A minibinder for an NADPH-dependent FMN reductase from Thermoplasmata

Target sequence, possibly one domain of the protein: MKVTILCGSGHAGGSTERMCQVFSEVMESHGVASNIVRLSDLNILDYTGDHEYDDDMESLCRNMESTDLLVFATPIYFNGCSSILKRFIDRLNPYWGSDRSHPKYACAMMCGGSPRCEFSHARSEIKSAVNTVGMEWLGDVCLPGTDKGKIDEAKIREFADSIFNKL

Starting binder: MEEIKETVREGIRLIKENPNNTQLVIKGEGKLYRAKYRAKKLYASGDLKDPEEIKKFLQKNRAELEDLYNYGLISKQLLKYLFS

This is the structural model for those sequences.
Amino acid sequence: MKVTILCGSGHAGGSTERMCQVFSEVMESHGVASNIVRLSDLNILDYTGDHEYDDDMESLCRNMESTDLLVFATPIYFNGCSSILKRFIDRLNPYWGSDRSHPKYACAMMCGGSPRCEFSHARSEIKSAVNTVGMEWLGDVCLPGTDKGKIDEAKIREFADSIFNKL
Amino acid sequence: MEEIKETVREGIRLIKENPNNTQLVIKGEGKLYRAKYRAKKLYASGDLKDPEEIKKFLQKNRAELEDLYNYGLISKQLLKYLFS
Repeated sequence: MKVTILCGSGHAGGSTERMCQVFSEVMESHGVASNIVRLSDLNILDYTGDHEYDDDMESLCRNMESTDLLVFATPIYFNGCSSILKRFIDRLNPYWGSDRSHPKYACAMMCGGSPRCEFSHARSEIKSAVNTVGMEWLGDVCLPGTDKGKIDEAKIREFADSIFNKL
Repeated sequence: MEEIKETVREGIRLIKENPNNTQLVIKGEGKLYRAKYRAKKLYASGDLKDPEEIKKFLQKNRAELEDLYNYGLISKQLLKYLFS
């Protein structure tokens, strides 16, 4: 059992990265191997319809073939995913109608600075990518109000435990 | 061509020095993929005078690349791609 957590934040030390760390700690406490991948540290080019790209996306996809649970972690900007995560999502286009190996399960963690942050649009976009690849959606957790610089880690732990119980 | 060879060396080094760091293993595999991809593009455009040069260079590194595969650090698909 192996977990890959895609951190869609463009900067280190933020709320998104902390959510990834807490989720990973819970998975490791259950004896599940967990890896955090920072998408901003990989070279992932925009989707152009080409068959091959001069970037890191293929090697990331190869890593995902050995992954059982794929976790999408993103800050919410303008009611949507980060641009970094969206670039990754767009590059999943070759999975449409394919028999490519992929993770069995997916879930999401989203955070927004405003206490009134809206999560439904980002959720819908992530679920569309998950369904297109053929992964089973296990749920999501949303943390509003993160501008105060502190996240509800207990809520992430509870979410991670609930996800583990569905594996 | 020397940039491509150095990219292969850098890819191998990243993986060998950081085998437990998934992020750096992915980046190292990416460098290996991109080195082969770039050599293919130079050959296709006519900018590579000796297409056998990269094949010979990869063959010199074959034992090391196979070791990385045997330790689970690079994929079989990447190994096939490099020697295709």

The target's site includes a strand (Asn35 to Arg38), nearby Leu42, an acidic loop (Glu52 to Asp55) and a helix carrying Asp56, Glu58, Ser59 and Arg62. The binder faces it mainly with its second helix. All structures and binding effects here are computed, not measured. Each round makes swaps in the baseline, the best binder so far, and they carry forward only where stated.

Is predicted binding diminished by arginine 34 to threonine, arginine 38 to valine and glutamine 77 to glutamate? Yes, greatly, and no reliable pose emerges. The arginines form salt bridges with target Asp56 and Asp54, respectively, which short, neutral side chains cannot replace. Position 77, in the fourth helix beside target Arg62, also turns negative.

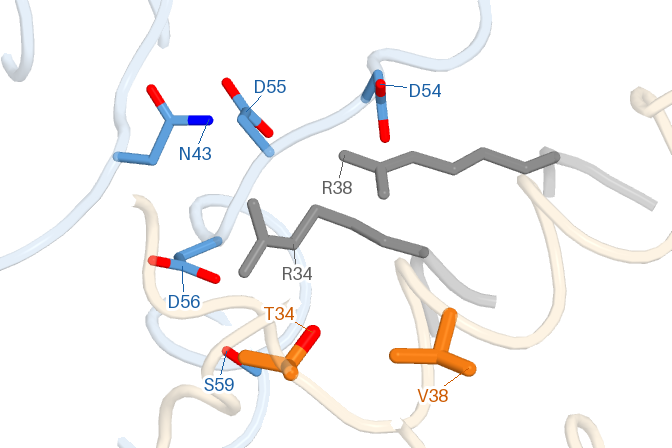
Arginine 34 to threonine and arginine 38 to valine, overlaid on the baseline pose near target Asp54 and Asp56, with old side chains gray, new ones orange and target residues blue. These views use one predicted model apiece and draw its polar contacts as dashes; the text follows the consensus of the predictions, so the two can differ.

What is the binding consequence of arginine 34 to asparagine with arginine 38 to histidine? Sharply reduced predicted binding, with no dependable placement. Both replacements are polar, but shorter and largely uncharged, suggesting that polarity alone does not satisfy the target's aspartates.

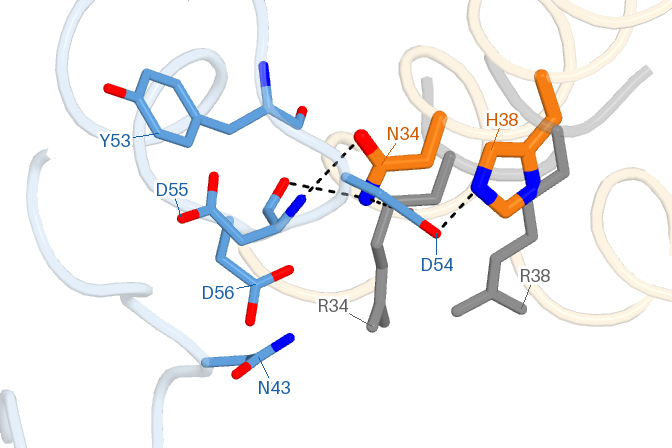
Arginine 34 to asparagine and arginine 38 to histidine near target Asp54, Asp55 and Asp56.

Which direction does binding move with isoleucine 26 to threonine and tyrosine 37 to methionine? Steeply downward in the prediction, leaving the pose uncertain. Ile26 nestles against target Val37, Leu42, Ser59, Leu60 and Asn63, a partly greasy patch that probably suits smaller, polar threonine less well. Methionine also removes the ring lying along target Glu52, Tyr53 and Asp54.

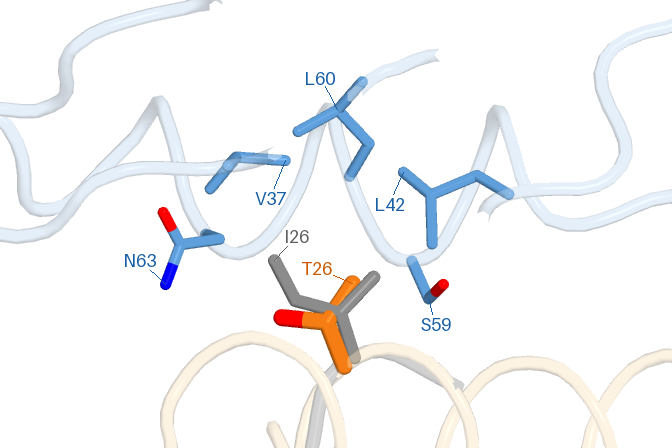
Isoleucine 26 to threonine, overlaid on the baseline pose near target Val37, Leu42 and Leu60.

Do threonine 7 to serine and arginine 34 to lysine diminish binding? Yes, it is predicted to weaken. Position 7, in the first helix, has no lasting target contact, and lysine keeps the packing and the bridge to target Asp56. A backbone hydrogen bond to target Ser59 shifts from binder Ile26 to Gly30, but the contacts do not clearly explain the decline.

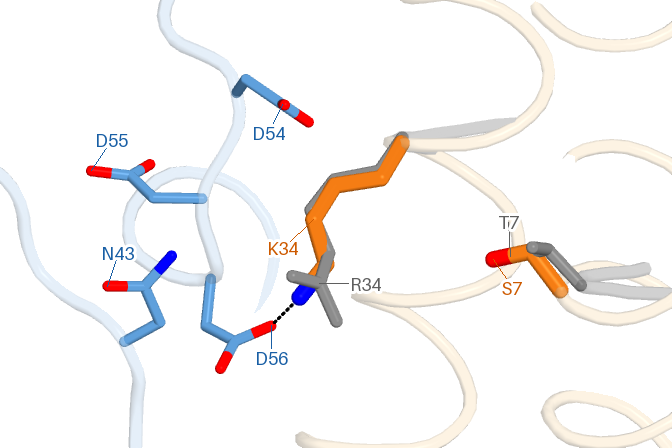
Arginine 34 to lysine and threonine 7 to serine, with target Asp54, Asp55 and Asp56.

What follows from tyrosine 33 to arginine, tyrosine 37 to phenylalanine and glutamine 77 to arginine? Reduced predicted binding. Arg33 still rests on target Glu58, but Phe37, lacking the hydroxyl, loses touch with target Tyr53. Arg77 bridges to target Glu58 and Glu65 while approaching the like-charged Arg100. New salt bridges evidently do not guarantee a gain.

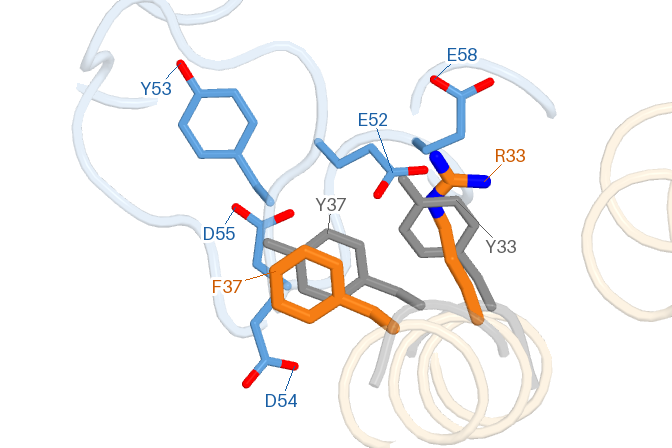
Tyrosine 37 to phenylalanine and tyrosine 33 to arginine near target Glu52, Tyr53 and Glu58.

Which way does binding go with glutamine 23 to histidine, tyrosine 37 to tryptophan and arginine 38 to leucine? Far downward in the model, which finds no convincing pose. Gln23 touches target Val37 and hydrogen-bonds to the backbone of target Arg38, a bond histidine may not reproduce. Tryptophan adds bulk at the loop, and leucine cannot bridge to target Asp54.

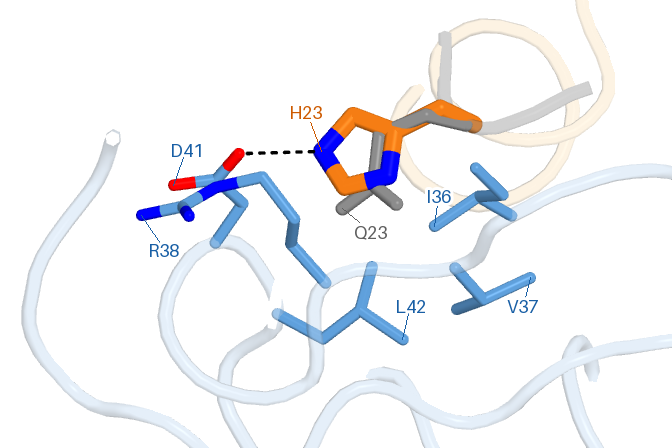
Glutamine 23 to histidine near target Val37 and Arg38.

Is binding diminished by glycine 30 to leucine, tyrosine 37 to arginine and arginine 38 to histidine? Yes, severely in the prediction, with no settled pose. Gly30 just grazes target Asp55, Asp56 and Ser59, so leucine may crowd them. The Tyr37 ring and the binder's Arg38 charge disappear too.

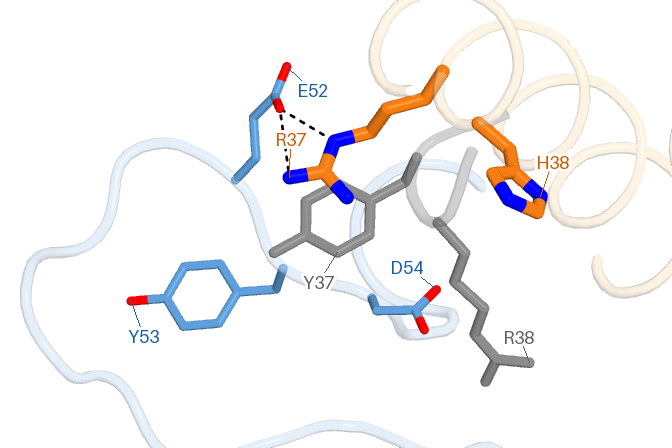
Tyrosine 37 to arginine and arginine 38 to histidine near target Glu52, Tyr53 and Asp54.

What is the consequence of glutamate 29 to aspartate with glutamine 77 to leucine? Greatly reduced computed binding, without a trustworthy pose. Glu29 rests on target Ser59, and aspartate keeps its charge but shortens its reach. Leucine replaces a polar side chain beside target Arg62 with a greasy one. Either could be responsible.

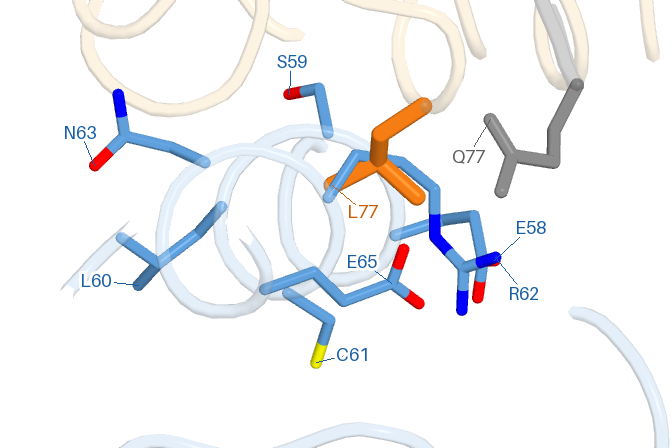
Glutamine 77 to leucine, overlaid on the baseline pose near target Arg62 and Glu65.

Where does binding move with glutamate 29 to isoleucine, glycine 30 to leucine and lysine 40 to phenylalanine? Sharply downward in the prediction, and the placement is unreliable. Hydrophobic bulk probably fits poorly against the polar surface around target Ser59, and phenylalanine cannot keep Lys40's salt bridge with target Glu52.

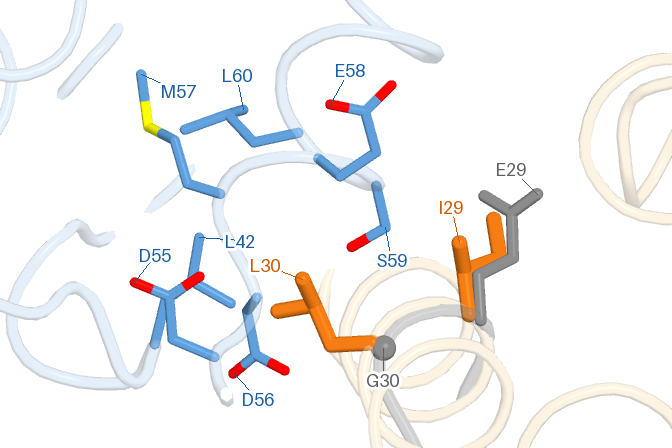
Glycine 30 to leucine and glutamate 29 to isoleucine, overlaid on the baseline pose near target Asp56 and Ser59.

Do isoleucine 26 to leucine, glutamate 29 to serine and tyrosine 37 to arginine diminish binding? Yes, predicted binding falls heavily and the pose is unresolved. Leucine stays hydrophobic but branches differently against target Val37 and Leu42. Serine shortens position 29 and arginine replaces a ring, so leucine's own effect is unknown.

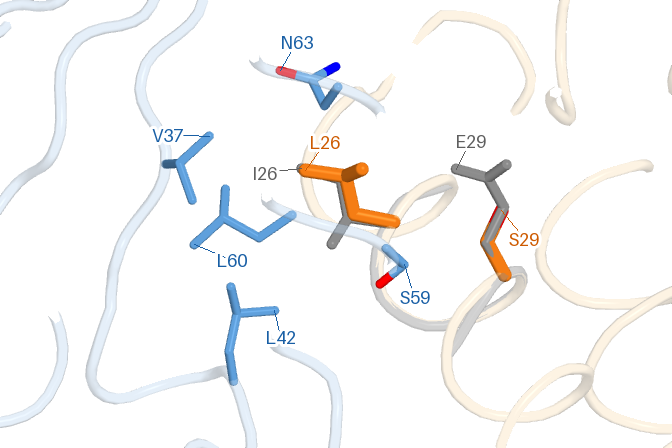
Isoleucine 26 to leucine and glutamate 29 to serine, overlaid on the baseline pose near target Val37, Leu42 and Ser59.

What comes of glutamate 29 to leucine, tyrosine 33 to asparagine and arginine 34 to tyrosine? Much reduced predicted binding, with no credible pose. Position 29 turns greasy beside target Ser59, position 33 loses the ring resting on target Glu58, and position 34 loses the charge that pairs with target Asp56.

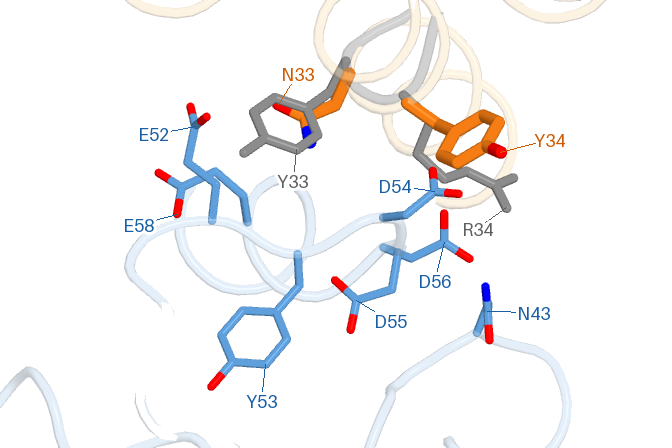
Tyrosine 33 to asparagine and arginine 34 to tyrosine, overlaid on the baseline pose near target Asp54, Asp56 and Glu58.

Which direction does binding take with threonine 7 to leucine, leucine 32 to phenylalanine and glutamine 77 to arginine? Upward in the prediction, making this the baseline. Arg77 bridges to target Glu65 while lying against the like-charged Arg62, and binder Arg34 switches its bridge from target Asp56 to Asp54. Positions 7 and 32 make no steady target contact but may affect the fold. Arg77 also appeared in a losing variant, so it cannot take sole credit.

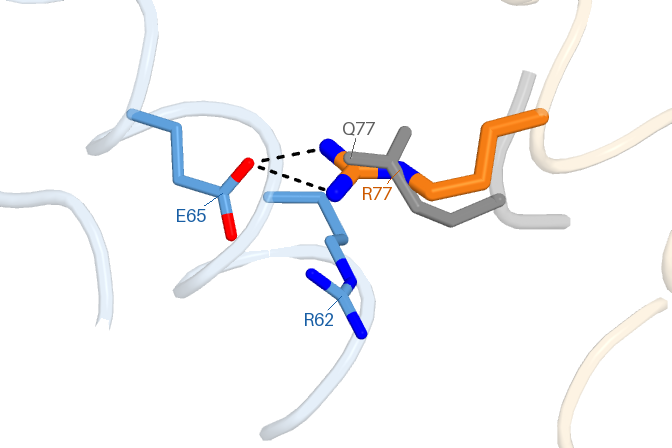
Glutamine 77 to arginine near target Arg62 and Glu65.

Is binding diminished by isoleucine 74 to valine with serine 75 to glycine? No, predicted binding is greatly enhanced, and both swaps join the baseline. These loop positions, previously without steady contact, now brush target Arg62. Binder Glu29 gains a salt bridge with that arginine, and binder Arg77 no longer presses against it. A slimmer, more flexible loop may permit this better charge pairing.

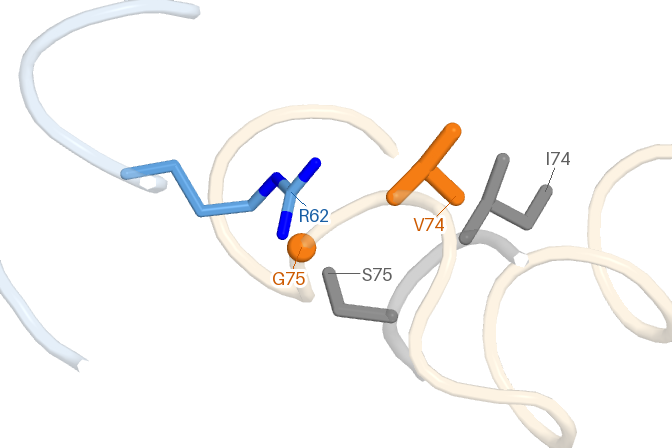
Isoleucine 74 to valine and serine 75 to glycine near target Arg62.

What is the consequence of glutamate 29 to serine with arginine 34 to aspartate? Strongly reduced predicted binding, with the pose in doubt. Serine cannot keep the bridge to target Arg62, and aspartate puts a negative charge where arginine paired with target Asp54, probably causing repulsion.

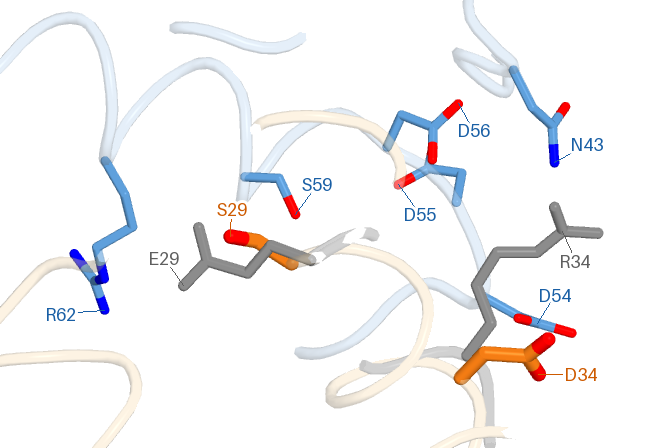
Arginine 34 to aspartate and glutamate 29 to serine near target Asp54, Ser59 and Arg62.

Which way does binding move with lysine 27 to histidine, glutamate 29 to glutamine and lysine 40 to glycine? Far downward in the model, with no firm placement. Histidine replaces the long chain lying on target Leu42. Glutamine keeps glutamate's size but not its charge, and glycine has no side chain, so the bridges to target Arg62 and Glu52 cannot persist.

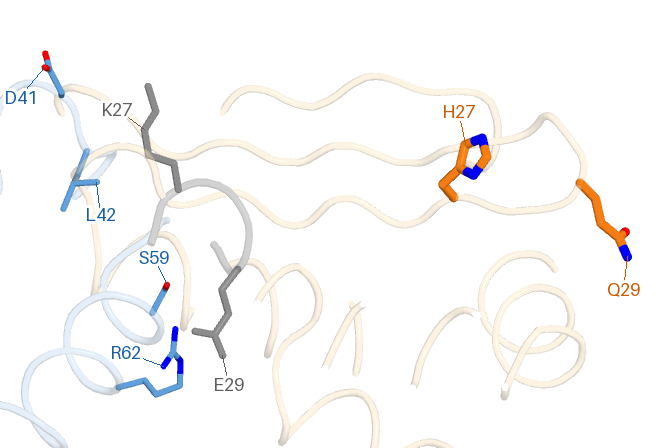
Glutamate 29 to glutamine and lysine 27 to histidine, overlaid on the baseline pose near target Leu42, Ser59 and Arg62.

Do isoleucine 15 to leucine, leucine 42 to alanine and tyrosine 43 to isoleucine diminish binding? No, it is predicted to improve, and all three enter the baseline. None of these positions, in the binder's first and second helices, steadily touches the target before or after. The contacts leave the gain unexplained, though internal packing may contribute.

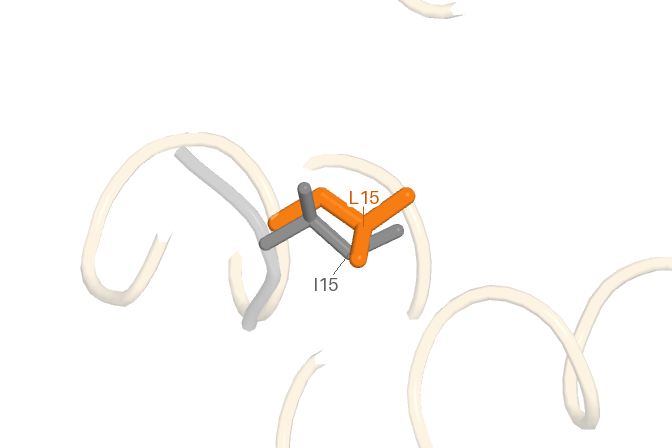
Isoleucine 15 to leucine, with no target residue near enough to draw.

What results from tyrosine 37 to arginine with lysine 40 to phenylalanine? Reduced predicted binding. Arg37 still lies along target Glu52, Tyr53 and Asp54, whereas Phe40 loses the Glu52 salt bridge and finds no steady partner. That lost bridge is a plausible cause, although neither swap is tested alone.

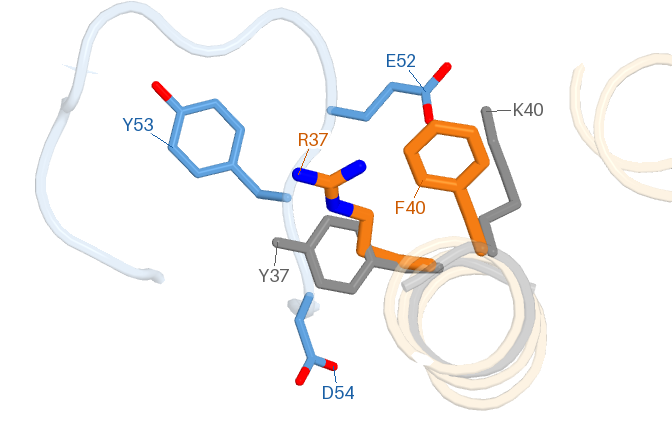
Tyrosine 37 to arginine and lysine 40 to phenylalanine near target Glu52, Tyr53 and Asp54.

Where does binding go with isoleucine 26 to serine, arginine 34 to asparagine and glycine 75 to alanine? Steeply downward in the prediction, without a reliable pose. Serine offers little to target Val37, Leu42 and Leu60, asparagine lacks the charge for target Asp54, and alanine may stiffen the loop beside target Arg62.

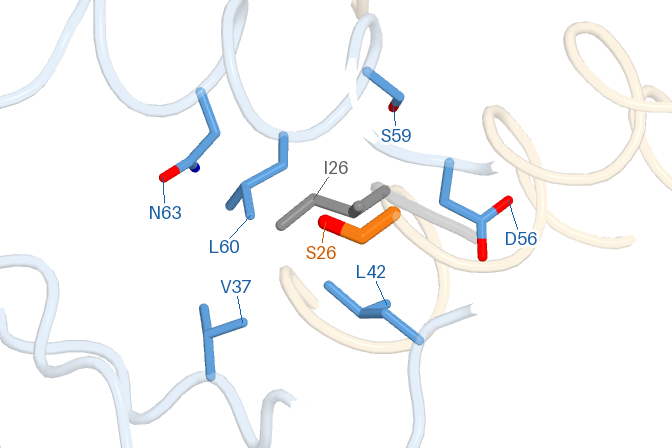
Isoleucine 26 to serine, overlaid on the baseline pose near target Val37, Leu42 and Leu60.

The best design carries Leu7, Leu15, Phe32, Ala42, Ile43, Val74, Gly75 and Arg77, and its predicted binding is far better than the starting binder's.

Final binder: MEEIKELVREGIRLLKENPNNTQLVIKGEGKFYRAKYRAKKAIASGDLKDPEEIKKFLQKNRAELEDLYNYGLVGKRLLKYLFS

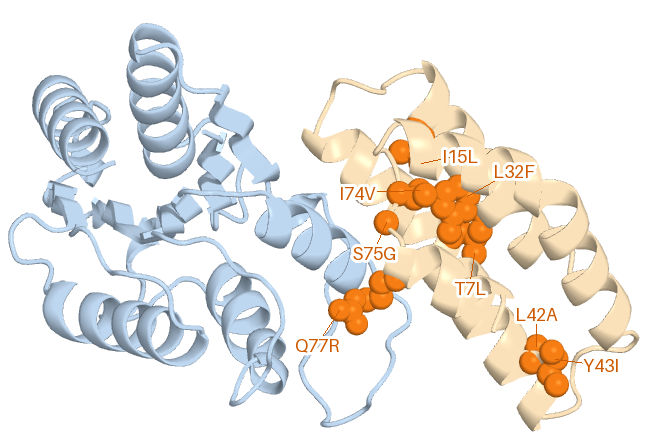
The final complex, with the target pale blue, the binder pale orange and side chains that differ from the start as orange spheres.

In the confidently modelled final interface, binder Thr22 and Gln23 hydrogen-bond to the target's strand, the backbones of binder Gly72 and Leu73 to target Arg62, and binder Tyr81 to target Glu52. Binder Arg77 now lies against target Arg100, so its benefit remains uncertain.

Swaps always come in groups, so single-position preferences are inferences. The predictions favor hydrophobic isoleucine at binder position 26 against target Val37, Leu42 and Leu60, arginines at 34 and 38 for target Asp54, lysine at 40 for target Glu52, and glutamate at 29 for target Ser59 and Arg62. They also favor tyrosines at 33 and 37 against the acidic surface, and small residues at 74 and 75. They disfavor bulk at 30, a small polar residue at 26, and neutralizing or reversing the binder's salt-bridging charges.